# Side-chain swaps in a minibinder against an Achromobacter HEAT repeat-containing protein

The starting design is a 68-residue minibinder that rests its first two helices on a helical face of the target, a HEAT repeat-containing protein from Achromobacter sp. MFA1 R4. All structures and binding changes here are computational predictions, not observations.

Target sequence: MANLYTKSEIERLLGSTDRSVVADALLNLCFNSDDPEWILDKCIQAIKDGGDDEIKGLAITCIGHVARMHKRIDRNRVMPILDRELDNPVLSGRAQDALDDIDQFVE

Starting design: YNLKVLLRRLRRYKEELENGEISEYSKIFVLGFAETVLEVLEEYGEEFDPKEVEEVVEAAEEVKKLIQ

Predicted structure:
Amino acid sequence: MANLYTKSEIERLLGSTDRSVVADALLNLCFNSDDPEWILDKCIQAIKDGGDDEIKGLAITCIGHVARMHKRIDRNRVMPILDRELDNPVLSGRAQDALDDIDQFVE
Amino acid sequence: YNLKVLLRRLRRYKEELENGEISEYSKIFVLGFAETVLEVLEEYGEEFDPKEVEEVVEAAEEVKKLIQ
């Protein structure tokens, strides 16, 4: 996690079949990138492609982190995703937290 | 900012940390949230009720302590 990776390296790691590799890559992009549009793009991909609720949950939580850190977020991109996950009993709490972060911290 | 919403979130995190219900990956995000709250109150705390600020600060510090 202390290592810095290029966007291309992160994208390769996100394609891994090893769940811990994917999780580590998500944390790396979320905390080490200063490109919020790219972060959102990768989080949305992980939520749409993932069958793994842990990975989806991390990606949802990362959306909340983007909202807190950048105070701006493309609502048209994230709201349909978060609203859908409110219907997922495993992920609804994390989806609500991300929605609260958007409401609380985004202009 | 709505300090009551922030306080409720921090108190839930404290409970989850005490019960072992937060993954190691999630702890990093929880710590970040607590630190953001403290930064907000450092910059804007005088705009709020001092008693409410104290409650939120205490909750955020408890969350940080449980992680570290």

The binder's first helix sets Leu6 against target Gln104 and Phe105, and Arg9 and Arg12 against an acidic patch. Its second helix lays Tyr25, Ile28 and Phe29 on a largely nonpolar surface around target Leu27, Phe31 and Leu58, while Phe33 and Thr36 meet target Arg68. Residues belong to the binder unless marked as the target's. Each mutant is made from, and compared with, the baseline, meaning the best design so far.

Mutant 1. Asn2, which makes a backbone hydrogen bond to target Gln104, goes to Phe, and Tyr13, which grazes target Asp97, to Thr. Our calculations indicate that the pair strongly disfavors complex formation. Phe2 keeps the bond and packs on target Gln104 and Phe105, but Tyr1 leaves that ring and Thr13 makes no lasting contact. The new phenyl may simply displace its neighbor.

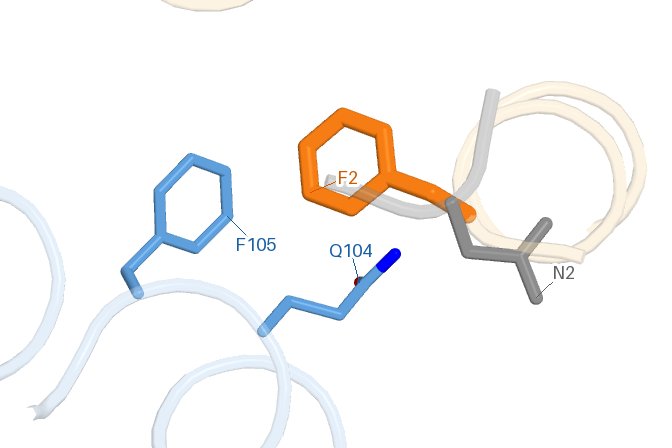
Asn2 to Phe beside target Gln104 and Phe105, with the old side chain gray, the new one orange and target residues blue. Throughout, dashed lines are the polar contacts of just the one model drawn; the description keeps to bonds found in a majority of the models.

Mutant 2. Arg9, salt-bridged to target Asp97 and Asp101, goes to Asn, and Val40, at the edge of target Phe105, to Met. Predicted affinity goes down. Asn9 hydrogen-bonds to target Asp100, and Met40 has no steady partner. Arg8 and Tyr13 gain contacts with the acidic patch, but these probably cannot replace the lost charge pairs.

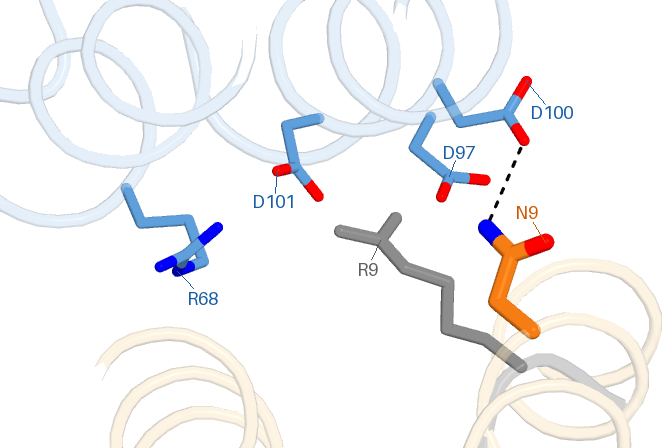
Arg9 to Asn, with target Arg68, Asp97, Asp100 and Asp101.

Mutant 3. Arg9 to Trp replaces the same salt-bridging residue, and Tyr25 to Lys replaces a ring that lies on target Ala23, Leu27 and Leu58. With both introduced, the modelled complex is much weaker. No reliable placement emerges. Removing charge from an acidic site while adding it to a nonpolar one plausibly harms both.

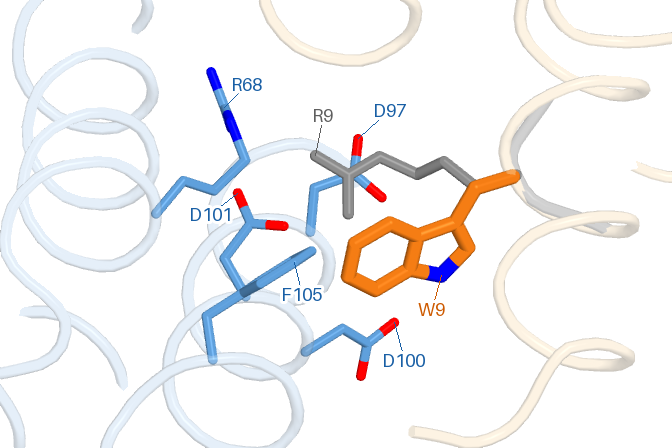
Arg9 to Trp, overlaid on the earlier pose, near target Asp97 and Asp101.

Mutant 4. Leu6, against target Gln104 and Phe105, goes to Phe, and Glu43, outside the interface, to Lys. Carrying these, the complex is predicted to be more stable, and both swaps enter the baseline. Phe6 keeps the same partners, perhaps covering them better with its broad ring. Lys43 touches nothing steadily, though its charge may suit the acidic target.

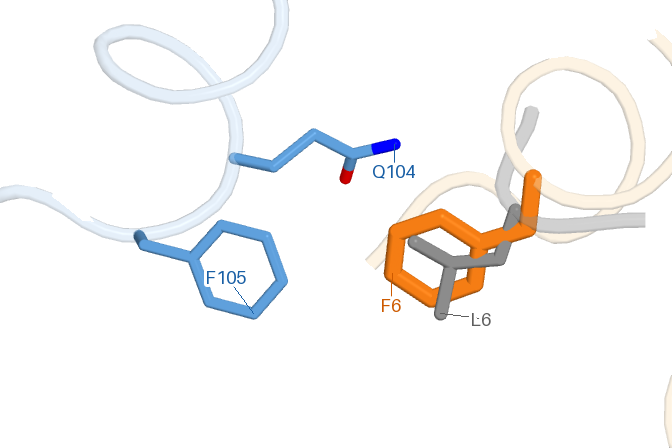
Leu6 to Phe, against target Gln104 and Phe105.

Mutant 5. Phe6, on target Gln104 and Phe105, goes to His, and Ile28, on target Phe31, to Thr. Against the baseline, computed binding is far worse. Both positions keep their partners, and Thr28 also meets target Leu27. The likely cost is putting more polar groups against nonpolar surfaces.

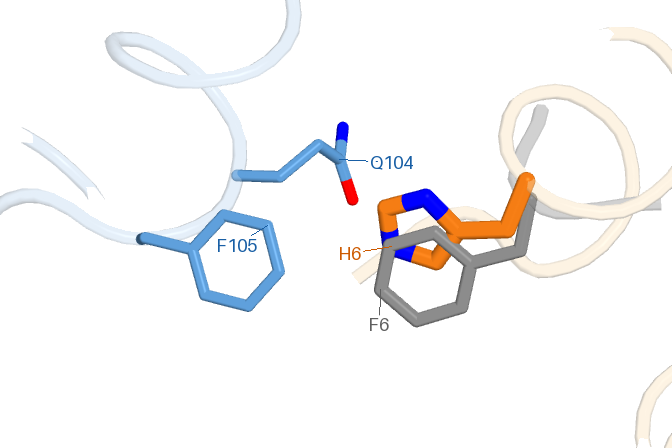
Phe6 to His, with target Gln104 and Phe105.

Mutant 6. Asn2, backbone-bonded to target Gln104, goes to Leu, and Phe33, packed on target Arg68, to Met. The calculations indicate that complex formation is strongly disfavored. The binder's position is too uncertain for contacts to explain this, although a flexible methionine may support the arginine less well than a flat ring.

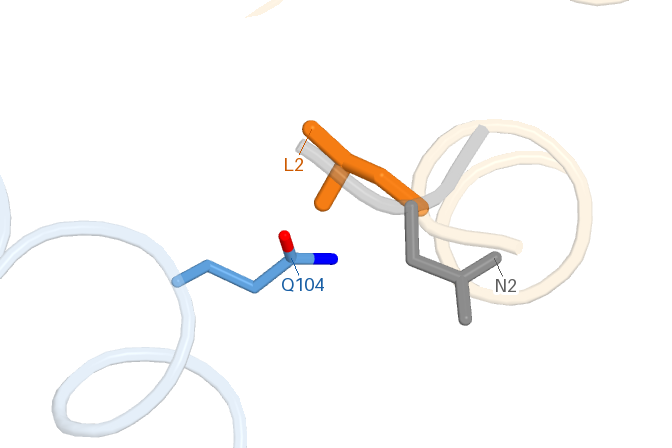
Asn2 to Leu, overlaid on the earlier pose, beside target Gln104.

Mutant 7. Asn2 to Leu and Val40 to Leu alter the rim near target Gln104 and Phe105, and Arg9 to Ser alters the acidic-patch contact. Phe29 to Leu replaces a ring nestled among target Leu27, Cys30, Phe31, Leu58, Thr61, Cys62 and His65. Predicted affinity falls sharply. No dependable pose is found, so the loss cannot be apportioned, though shrinking both Arg9 and Phe29 is a plausible cause.

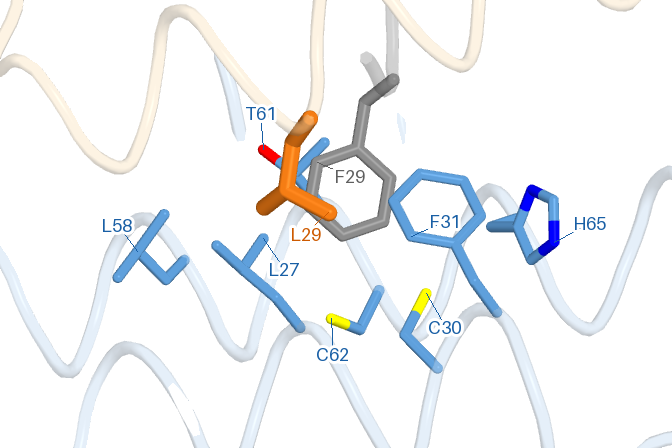
Phe29 to Leu, among target Leu27, Phe31, Leu58 and His65.

Mutant 8. Salt-bridging Arg9 goes to Ala, and Tyr25, on target Leu27 and Leu58, to Phe. Phe33 and Thr36, both against target Arg68, go to Met and Asn. With these introduced, the modelled complex is much weaker. The binder has no well-defined seat, perhaps because contacts on both helices are disturbed together.

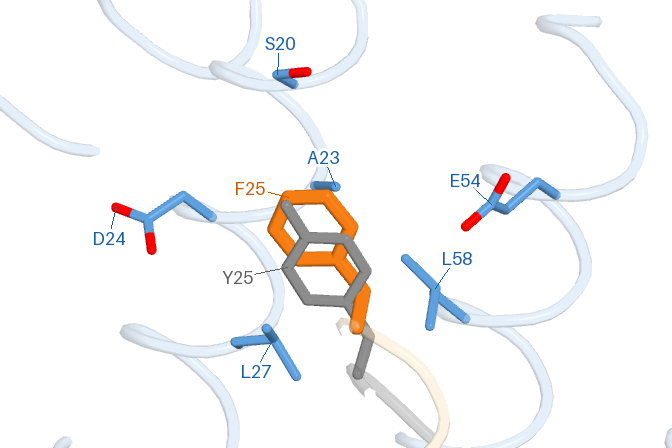
Tyr25 to Phe, near target Asp24, Leu27 and Leu58.

Mutant 9. Arg12, paired with target Asp97, goes to Asn, and Phe33, on target Arg68, to Gln. The computed complex appears far less stable than the baseline. Asn12 falls out of contact, while Gln33 still meets the arginine. The missing salt bridge and the loss of aromatic surface could each contribute.

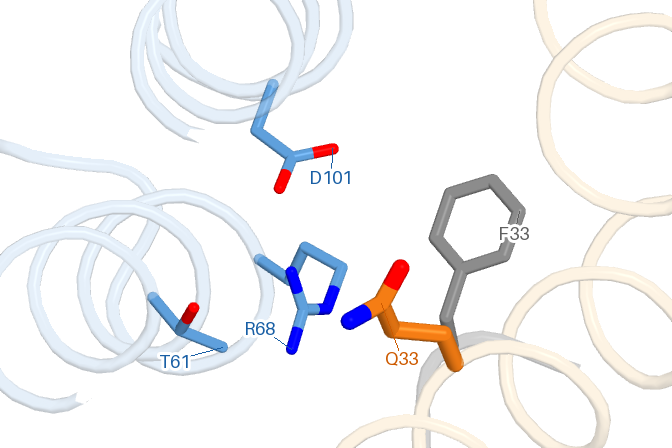
Phe33 to Gln, with target Thr61, Arg68 and Asp101.

Mutant 10. Glu24, which has no steady partner, goes to Arg, and Thr36, against target Arg68 and Phe105, to Asp. Predicted binding is better, and both swaps join the baseline. Asp36 forms a salt bridge with target Arg68, and Val40 now packs on target Phe105. The new charge pair is the likeliest explanation, although Arg24, still without a firm contact, could help at longer range.

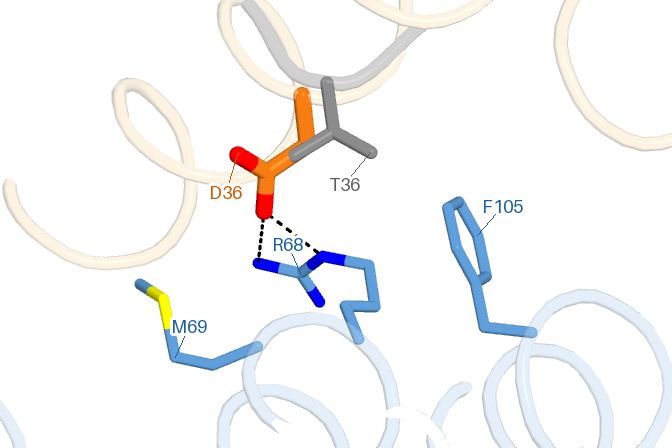
Thr36 to Asp, with target Arg68, Met69 and Phe105.

Mutant 11. Phe6, on target Gln104 and Phe105, goes to Ile, and Ile28, on target Leu27 and Phe31, to Phe. Our calculations indicate that this strongly disfavors the complex. Ile6 no longer reaches target Phe105, whereas Phe28 keeps its partners. Lost ring-to-ring packing may be responsible, as may excess bulk at position 28.

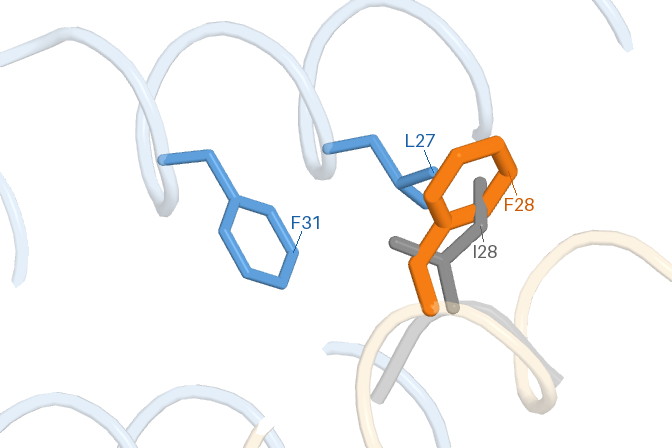
Ile28 to Phe, against target Leu27 and Phe31.

Mutant 12. Phe6, on target Gln104 and Phe105, goes to Leu, and Tyr13, grazing target Asp97, to Asn. Tyr25, on target Leu27 and Leu58, goes to Phe, and Asp36, paired with target Arg68, to Arg. Predicted affinity drops steeply. Phe25 stays in place, but Leu6 loses target Gln104 and Asn13 is out of reach. Arg36 trades the salt bridge for packing and a backbone hydrogen bond, bringing a probably unfavorable positive charge close to target Lys71.

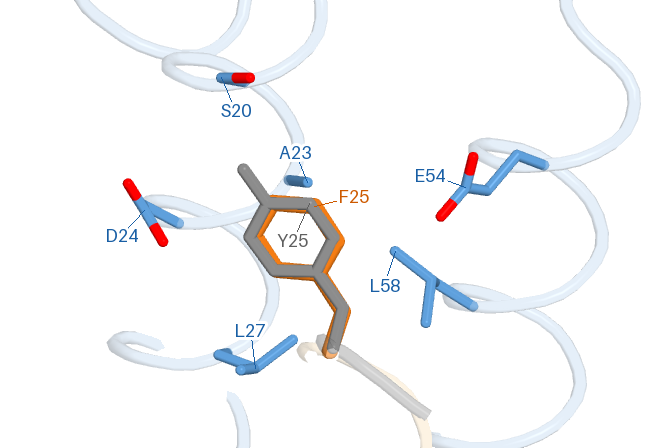
Tyr25 to Phe, with target Ser20, Ala23, Asp24, Leu27 and Leu58.

Mutant 13. Val5 and Arg9, on the acidic patch, go to Gln and His, while Tyr25 and Ile28, both on target Leu27, go to Met and Lys. With these introduced, the modelled complex is much weaker. The binder shifts, His9 makes hydrogen bonds in place of salt bridges, and Met25 retains only target Ala23. Lys28 pairs with target Asp24 but leaves target Phe31, apparently a poor exchange for nonpolar packing.

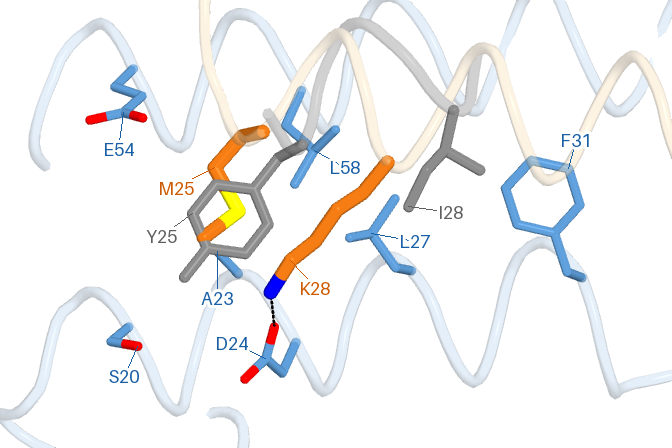
Tyr25 to Met and Ile28 to Lys, near target Ala23, Asp24, Leu27 and Phe31.

Mutant 14. Ser26, just reaching target Glu54 and Leu58, goes to Gln, and Phe29, in its pocket, to Leu. Phe33 and Asp36, both at target Arg68, go to Asn and Glu. The computed complex appears far less stable. Gln26 adds hydrogen bonds to target Gly57 and Thr61, and Glu36 keeps the salt bridge, but Leu29 misses target Cys30 and His65. New polar contacts seemingly cannot offset the removal of both rings.

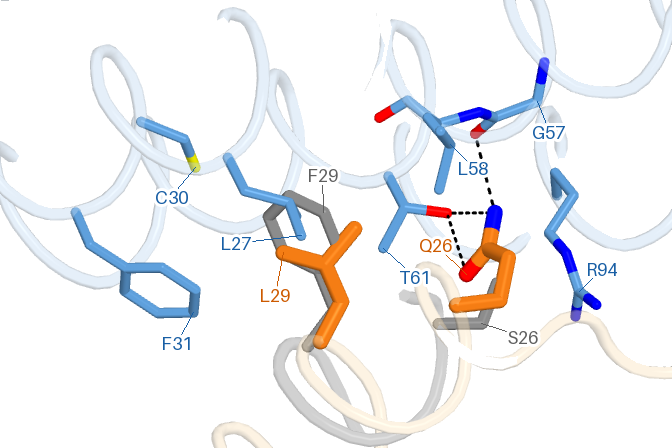
Phe29 to Leu and Ser26 to Gln, with target Cys30, Phe31, Gly57, Leu58 and Thr61.

Mutant 15. Asn2, backbone-bonded to target Gln104, goes to Ala, and the pocket residue Phe29 to Tyr. Relative to the baseline, predicted binding is far worse. Ala2 loses its bond, and Tyr29 hydrogen-bonds to target Arg68 while keeping only target Phe31 and Thr61 from the pocket. The hydroxyl probably fits poorly there and draws the ring away.

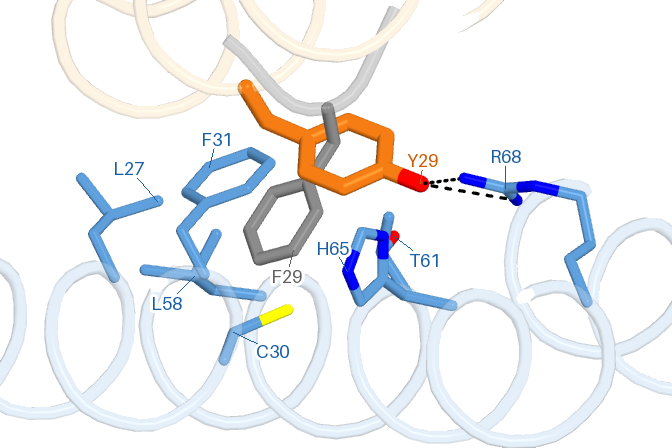
Phe29 to Tyr, with target Leu27, Phe31, Thr61 and Arg68.

Mutant 16. Phe6, on target Gln104 and Phe105, goes to Leu, and Tyr13, skimming target Asp97, to Trp. The calculations indicate that the pair strongly disfavors association. Leu6 again loses target Gln104, and Trp13 remains marginal. This fits a preference for Phe at position 6, though Trp13 may have its own cost.

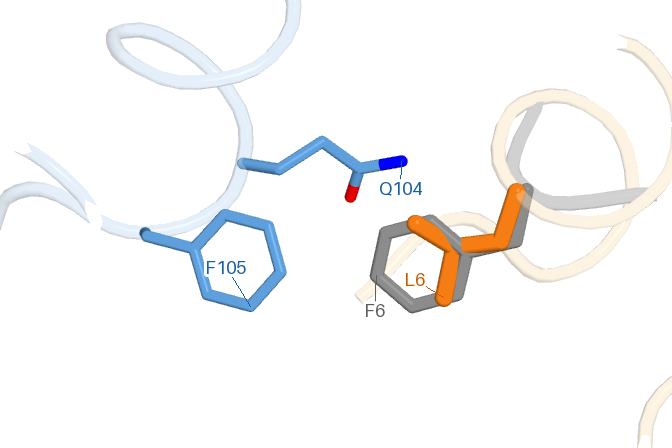
Phe6 to Leu, with target Gln104 and Phe105.

Mutant 17. Tyr25, spanning target Ser20, Ala23, Leu27 and Leu58, goes to Ser, and Asp36, paired with target Arg68, to Leu. Predicted affinity goes down markedly. Ser25 reaches only target Leu58, and Leu36 packs on the arginine without balancing its charge. Both uncovered surface and the broken salt bridge probably count.

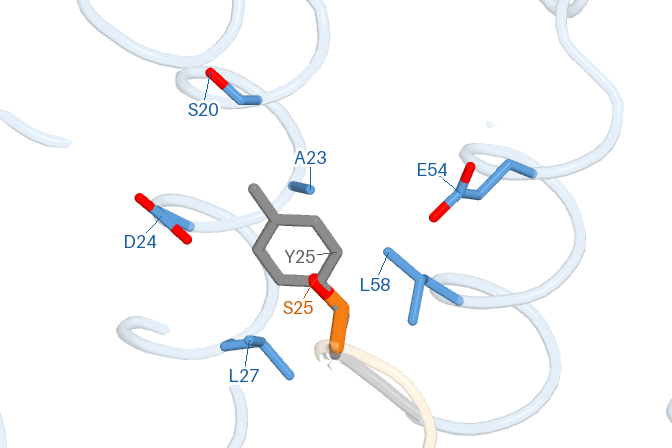
Tyr25 to Ser, near target Ser20, Ala23, Leu27 and Leu58.

Mutant 18. Salt-bridging Arg9 goes to Gln, and Ser23, hydrogen-bonded to target Glu54, to Asp. Tyr25 and Phe29, on the nonpolar surface, go to Met and His. With these introduced, the modelled complex is weaker. The binder shifts, and Met25 takes over much of the pocket as His29 turns to target Arg68 and Asp101. Asp23 pairs with target Arg94, and Gln9 hydrogen-bonds to target Asp101. Refilling the pocket may limit the loss.

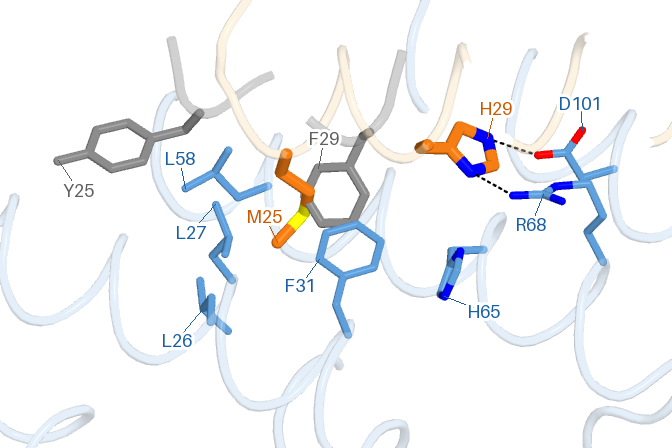
Phe29 to His and Tyr25 to Met, with target Leu27, Phe31, Leu58, Arg68 and Asp101.

Mutant 19. Ser23, bonded to target Glu54, goes to Thr, and Gly32, grazing target Arg68, to Ala. Tyr25 and Ile28, both on target Leu27, go to His and Val. The computed complex appears more stable, and all these swaps are kept. Thr23 adds packing on target Glu54, His25 preserves ring packing and hydrogen-bonds to target Asp24, Val28 keeps its partners, and Ala32 meets target Phe31. Arg24 now engages target Ser20 and Asp24, and Ser26 bonds to target Glu54. A closer fit seems likely, and alanine may also steady the helix, but no swap is isolated.

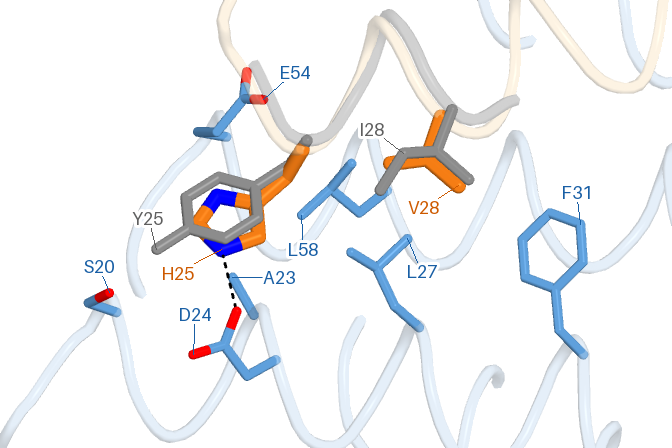
Tyr25 to His and Ile28 to Val, with target Asp24, Leu27, Phe31 and Leu58.

Mutant 19 is the best design overall, with a confidently modelled interface and predicted binding far better than at the start. It carries Phe6, Thr23, Arg24, His25, Val28, Ala32, Asp36 and Lys43.

Final design: YNLKVFLRRLRRYKEELENGEITRHSKVFVLAFAEDVLEVLEKYGEEFDPKEVEEVVEAAEEVKKLIQ

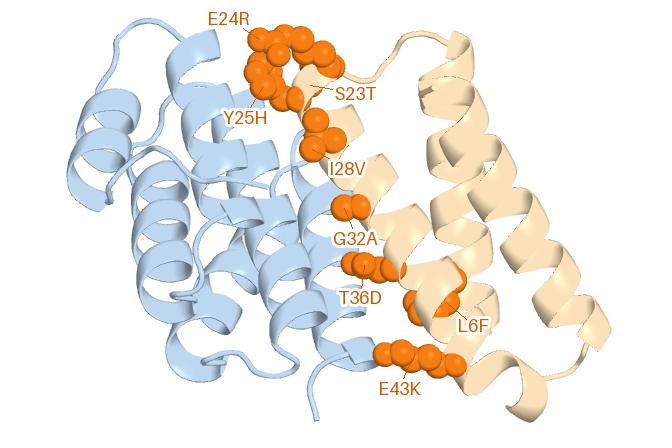
The final complex, with the target pale blue, the binder pale orange and side chains that differ from the start as orange spheres.

Because swaps always come in groups, preferences at single positions are inferences. The predictions favor Phe29 in the pocket bounded by target Leu27, Phe31 and His65, flanked by compact nonpolar residues at 28 and 32 and a hydrogen-bonding ring at 25. They also favor Phe6 against target Gln104 and Phe105, Asn2 nearby, and Phe33 on target Arg68. Around this packing, they favor complementary polar groups: Arg9 and Arg12 at the acidic patch, Arg24 at target Asp24, Asp36 at target Arg68, and hydroxyls at 23 and 26 for target Glu54. They argue against shrinking Phe6 or Phe29, making either more polar, placing lysine at 25 or 28, and giving up established salt bridges, even where new contacts appear in exchange.